Side-chain swaps in a minibinder for an RlpA-like protein

The starting design is a 77-residue minibinder with three helices, which rests against its target mainly through helix 2, with further contacts from helix 1. The target is an RlpA-like double-psi beta-barrel domain-containing protein from Agaricales, possibly a single domain of it. All structures and changes in binding described here are computed predictions, not experimental observations.

Target sequence: MTTTIFPPSVASTPIDLDKPGPKPIELEPEKRTTHTGRGTWFYPGLGNCGQENTVNDPIIAIPETLYDQNGGSNCGQWIHITDVSTGKVAYGRTADSCPGCGSGDLDMSPEVFQQFTDLSVGEISISWYFLPQGESPPS

Starting binder sequence: SKEVFREKVKLREETKAVIERIFEVIETKGITVTEENEKLILRRARMVFYHGGALTVKELKAILEEMKELLAELEAQ

Computed backbone of the complex, before any changes:
């Protein structure tokens, strides 16, 4: 009997878009939450948002706790990211959750992280916020 | 820093090897693992194989020791 050891590509739960969402948010024109934390990088694969991603896709894994609190509703939502030490800005699209991330941390595809610095740096300090649902970064 | 990154790379590779060995032992010995251990192994594998760069050196060391202890228990069966 042959059993193959395979790298885990375990998405915890498929997105169920029919679930009742969180209670309605009172929206104000300029409201957004700014997060601060560590920016790291990972080799993408099949993410929690249900799509296969590659190193060249500009994608982000957000903290698992935040992903779960929002019921997966952040999938596809763009994020504005600033490297605190340099002021450089890049954008990434939410495509996964990161169980090792603390509050305010992001795990980035190489495409996104390399806009800030070399992968060998490993970790940078970041400030970030979600763009409104459905909004894309500036062209 | 580059020094922390290199230490994390080494720890991550060592931890991956232990997790891979756990899967191999389970298969070759035909071990039925508990639901608790199955969930633990799969969660640690996801953390290390896909998001290991997000873990601190301290967290990687803790996971490595956790997985070594589990491997020793499985090898003893």

On binder helix 2, R46 and H51 form hydrogen bonds around target S97, R43 pairs with target E64, and M47 lies against target P99. On helix 1, F5 meets target W41. Each variant is made from the current lead, the best design so far, and compared with it. Swaps always name binder residues.

1. A45P replaces a helix 2 alanine that has no lasting contact with the target. The variant is predicted to bind much more weakly, and no reliable bound arrangement emerges. Proline lacks the amide hydrogen that a helix needs, so it probably distorts the segment carrying binder R46.

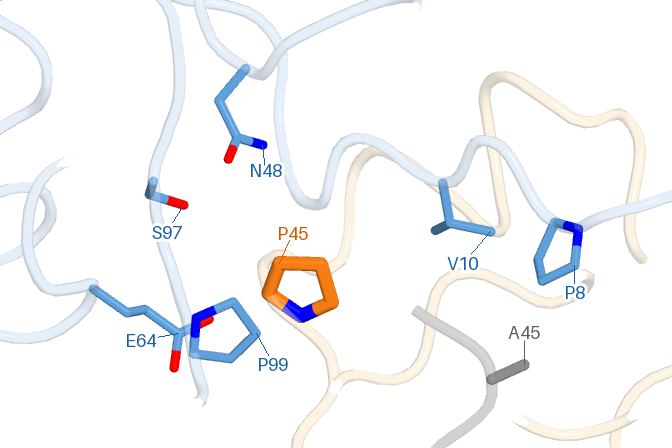
A45P laid onto the earlier pose near target N48, E64 and S97, with the old side chain gray, the new one orange and target residues blue. Here and below, any dashes link polar atoms that lie close in one sampled model; a bond that most other predictions lack is treated as absent in the text.

2. Y50F removes the hydroxyl from a helix 2 tyrosine that grazes target F42 and Y43. Predicted binding is about the same, and the starting design remains the current lead. The phenylalanine lies against target T13 and P14 instead, suggesting that the hydroxyl adds little here or that the new contacts offset its loss.

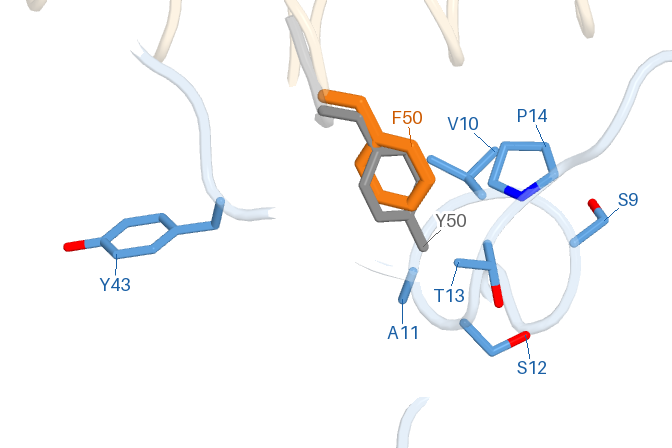
Y50F with target T13, P14 and Y43.

3. M47F puts a ring in place of the helix 2 methionine resting on target P99. It underperforms badly in silico and cannot be placed with confidence. A rigid ring may not fit where a flexible chain does.

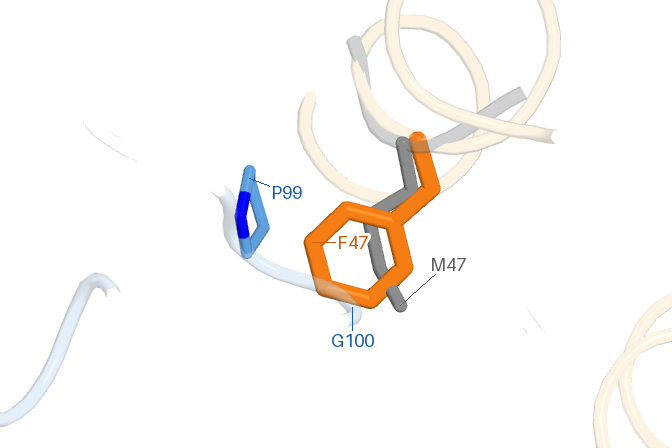
M47F beside target P99 and G100.

4. E59N changes a helix 3 glutamate that only brushes target G100. The variant is expected to be a far weaker binder, with no well-defined position. So slight a contact does not explain the loss, though asparagine's low helix propensity may contribute.

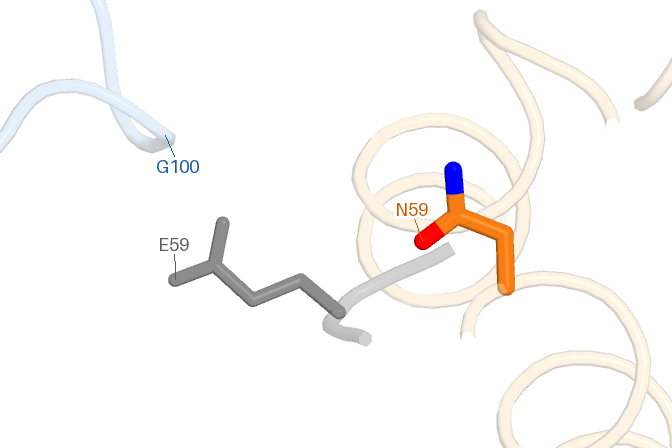
E59N laid onto the earlier pose near target G100.

5. F5L/R46M alters helices 1 and 2. Binder F5 sits against target W41, S120 and G122, while binder R46 hydrogen-bonds to target N48 and S97, forms a salt bridge with D96 and leans on P99. Binding is predicted to be much weaker, and the placement is uncertain. Methionine cannot reproduce the polar network and leucine offers less surface, so either swap could be responsible.

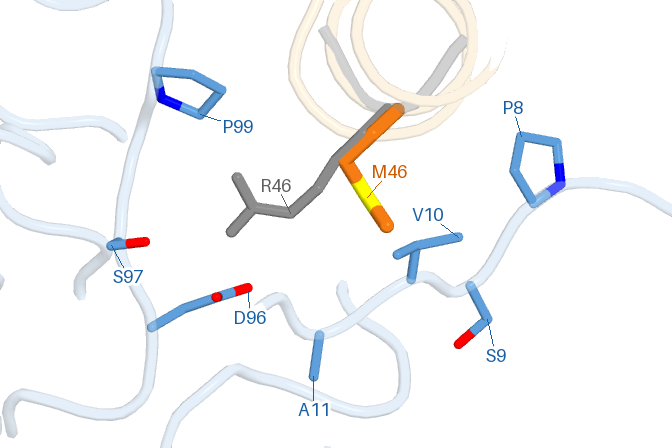
R46M laid onto the earlier pose near target D96, S97 and P99.

6. K2R/H51W changes a helix 1 lysine that skims target S120, along with the helix 2 histidine that nestles against target F42, C98 and P99 and hydrogen-bonds to D107 and the S97 backbone. In silico the pair greatly underperforms, yielding no dependable complex. Tryptophan is plausibly too large for the histidine's site, although its effect is not isolated.

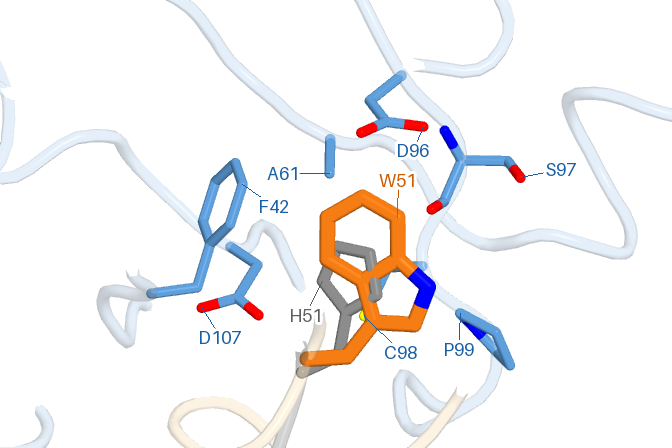
H51W among target F42, S97, C98, P99 and D107.

7. R46P removes the arginine that links to target N48, D96 and S97. This variant is predicted to bind far more weakly and finds no clear seat. Lost polar bonds and a disrupted helix are both likely causes.

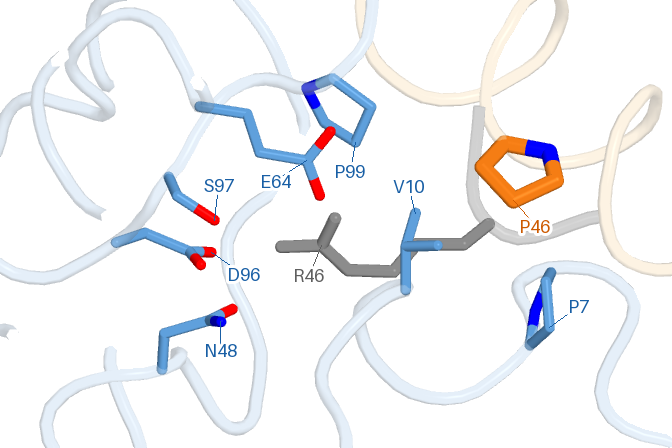
R46P with target N48, D96, S97 and P99.

8. R43N/H51Y replaces the arginine paired with target E64 and the histidine bonded to target S97 and D107. A much weaker binder is expected, and its orientation is unresolved. Asparagine cannot form the salt bridge, and tyrosine probably cannot match histidine's bonding geometry, but the two effects cannot be separated.

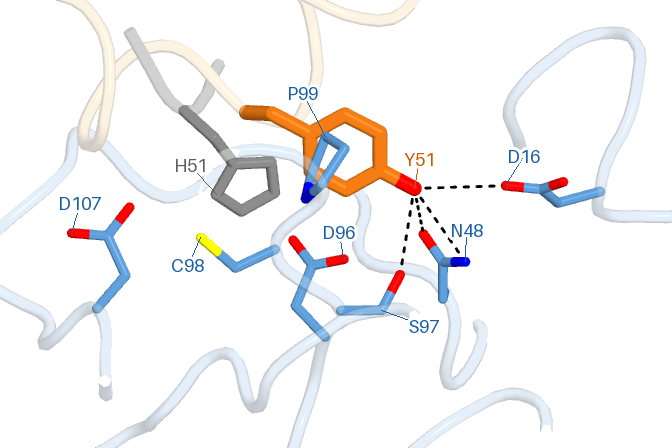
H51Y near target S97, C98, P99 and D107.

9. F49L/K68E shrinks a helix 2 residue lying on target P8 and reverses a helix 3 charge that has no stable target contact. The variant is predicted to bind much more tightly and becomes the current lead, carrying both swaps forward. The binder shifts: L49 lightly touches target Y43, binder R12 settles against that same tyrosine, and binder Y50 forms a backbone-to-backbone hydrogen bond with it. The smaller leucine may permit this seating, although E68 could contribute through overall charge or helix stability.

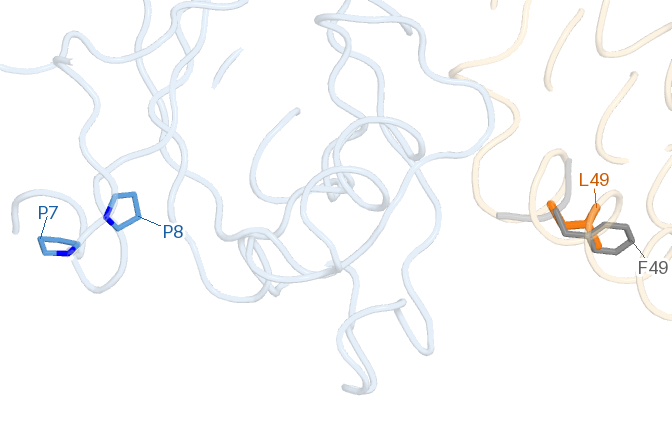
F49L beside target P7 and P8.

10. R46Y/H51N exchanges both residues that bond to the target S97 backbone, which also reach target D96 and D107, respectively. The variant severely underperforms the new lead in silico and has no trustworthy bound structure. Tyrosine lacks arginine's charge and asparagine is shorter than histidine, so the central polar network probably fails.

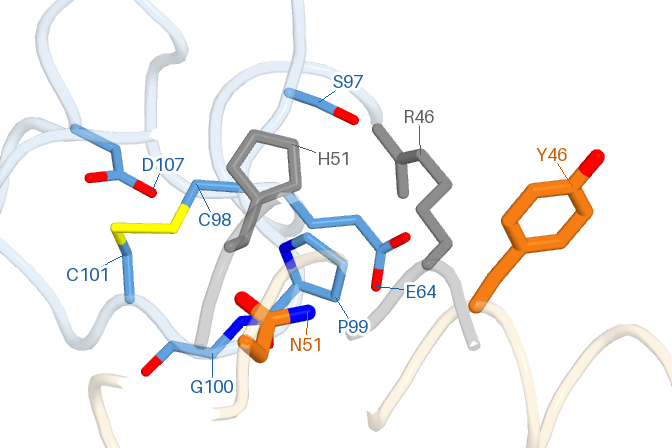
R46Y/H51N laid onto the earlier pose near target S97, P99 and D107.

11. L49F/L55D restores phenylalanine where leucine grazes target Y43, and puts a charge on a loop position just touching target G100. The pair is predicted to bind far more weakly, with no settled placement. Phenylalanine may oppose the shifted seating, or aspartate may lose hydration without gaining a partner.

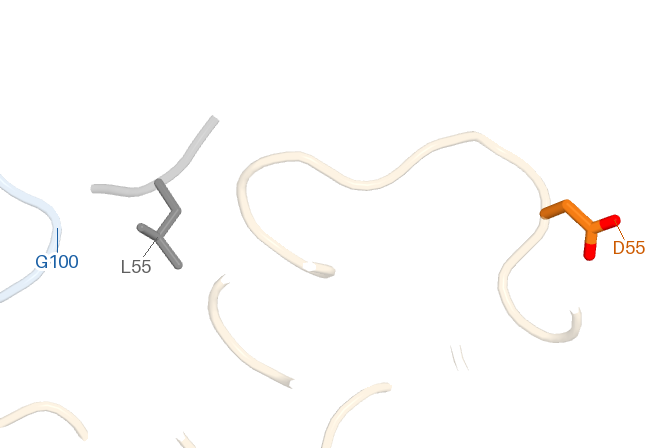
L55D laid onto the earlier pose beside target G100.

12. F5Y/R12M alters two helix 1 residues: F5, now against target W41, L119 and S120, and R12, against target Y43. The variant is expected to be a weaker binder. Y5 keeps contact with target W41 and S120, but M12 has no lasting partner, and the binder shifts and loses its backbone bond to target Y43. Binder K8 gains a salt bridge to target E123, and binder Y50 meets target F42 and P44. These gains apparently do not make up for releasing target Y43, though neither swap can be blamed alone.

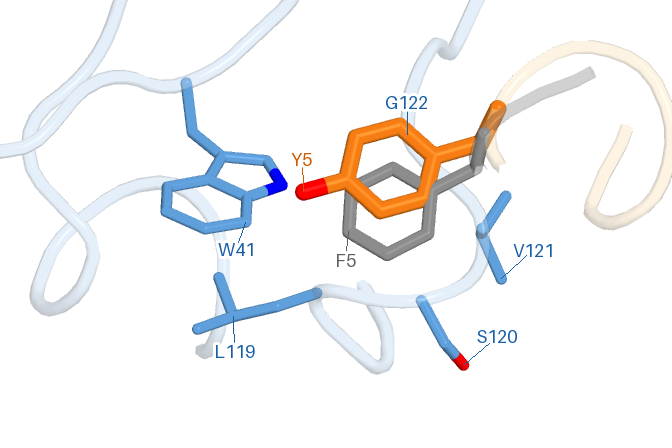
F5Y with target W41, S120 and G122.

13. K8N/A54H removes a helix 1 positive charge near target R38 and enlarges the alanine ending helix 2, which touches target G100 and bonds to R38 through its backbone. It underperforms by a wide margin in silico. N8 makes no persistent contact, while H54 keeps the backbone bond and adds hydrogen bonds to target R38, T40 and D105. The binder moves, however, and both R12 and Y50 lose their hold on target Y43. Making room for histidine may cost more than its new contacts return, although K8N could also matter.

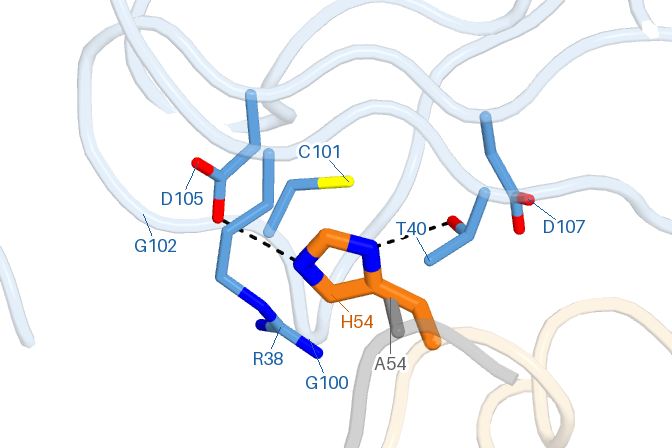
A54H near target R38, T40 and D105, with the old binder laid onto the new pose.

14. K2Y/R43T replaces the lysine at the edge of target S120 and the arginine paired with target E64. Much weaker binding is predicted, without a convincing docked arrangement. Losing the salt bridge is a plausible cause, as in variant 8, but again a second swap is present.

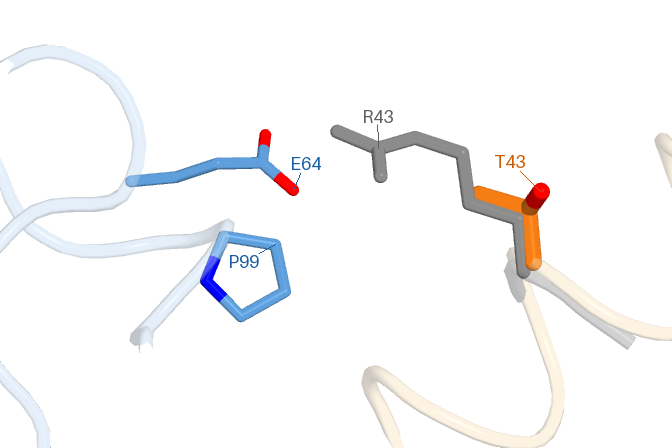
R43T laid onto the earlier pose near target E64 and P99.

15. A54E changes only the alanine that contacts target R38 and G100. The variant is expected to be a far weaker binder, and its position is undetermined. Although glutamate might seem a good partner for target R38, this result and variant 13 together suggest little room for a larger side chain.

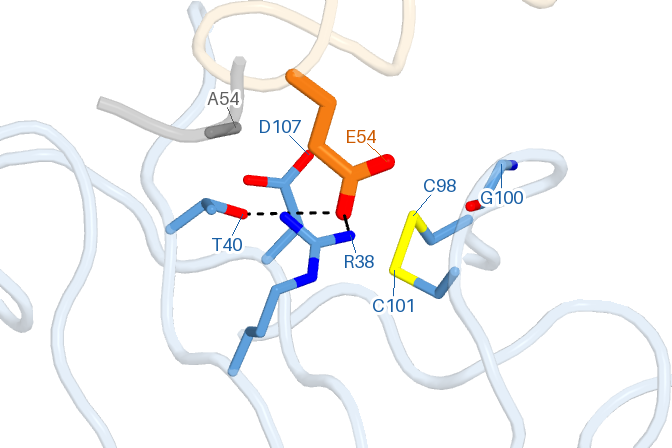
A54E among target R38, T40, G100 and D107.

16. Y50M replaces the tyrosine whose backbone bonds to that of target Y43. The variant outperforms the current lead in silico and takes its place, so Y50M is carried forward. M50 keeps the bond and also fits against target F42, P44 and G45. A flexible, nonpolar chain probably follows this loop better than a ring does, consistent with the lack of gain from Y50F in the starting design.

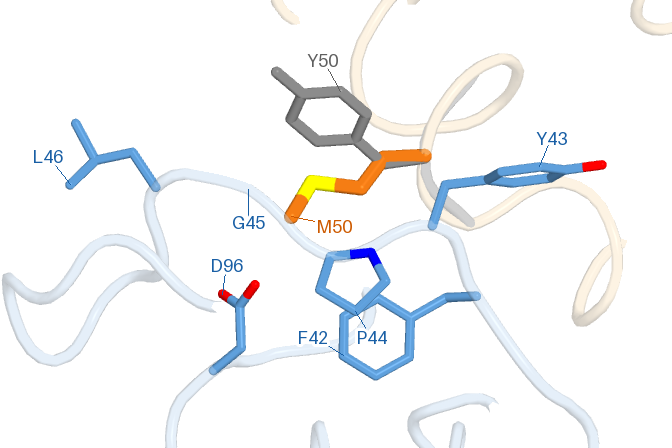
Y50M with target F42, Y43, P44 and G45.

17. F5V/R43Q trims the residue lying on target W41, S120 and G122 and neutralizes the partner of target E64. The pair is predicted to bind much more weakly. V5 loses target W41, Q43 only skims target E64 and P99, and binder R46 comes away from target P99. Reduced packing and the missing salt bridge probably both contribute.

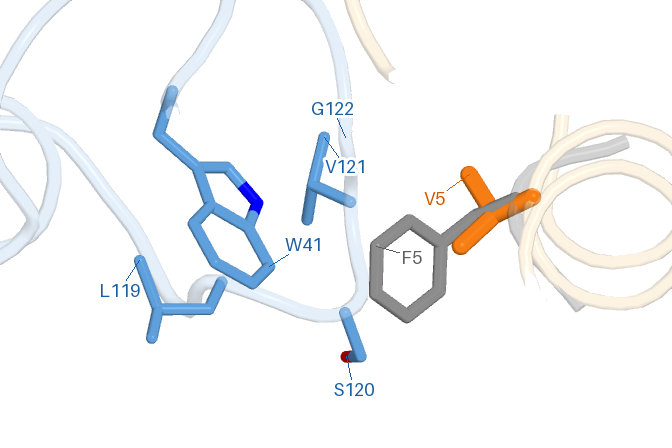
F5V near target W41, S120, V121 and G122.

18. F5G, as a single swap, deletes the side chain that covers target W41. In silico it underperforms heavily. G5 holds no target contact, binder R12 leaves target Y43, and binder L55 leaves target G100. The ring appears to steady the wider interface, though glycine may also loosen helix 1.

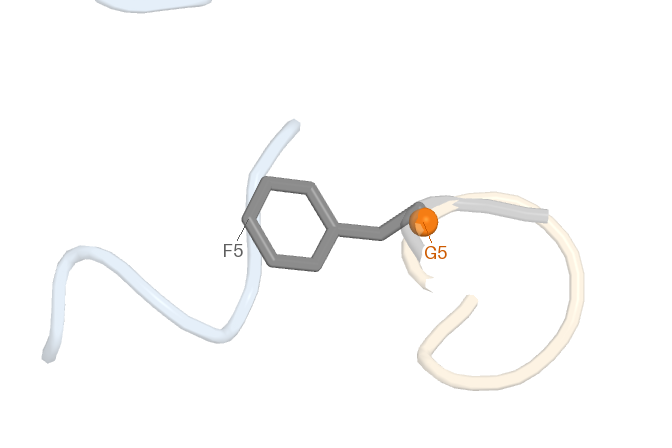
F5G with the old binder laid onto the new pose and no target residue close enough to be drawn.

The best design is variant 16, which carries F49L/Y50M/K68E and is predicted to bind much more tightly than the starting design, with a confidently modelled interface.

Final binder sequence: SKEVFREKVKLREETKAVIERIFEVIETKGITVTEENEKLILRRARMVLMHGGALTVKELKAILEEMEELLAELEAQ

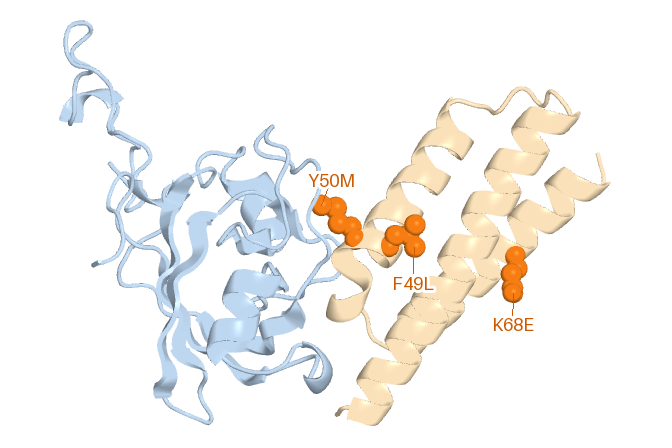
The final complex, with the target pale blue, the binder pale orange and the F49L/Y50M/K68E side chains as orange spheres.

For this target, the predictions favor a polar center on binder helix 2: R46 for target N48, D96 and S97, H51 for target S97 and D107, and R43 for target E64. The evidence for R43 and H51 comes only from paired swaps. Around that center they favor flexible nonpolar side chains, with M47 on target P99 and M50 along the target loop from F42 to G45. Binder L49 and E68 are favored as a pair, in a seating where R12 and the backbone at position 50 hold target Y43. Position 5 is best served by phenylalanine against target W41, and position 54 by a small residue such as alanine.

The predictions disfavor proline in helix 2, a ring at binder position 47, larger residues at 54, asparagine at 59, and variants that remove the charge at 43 or 46. They also caution against gaining local contacts at the expense of those with target Y43.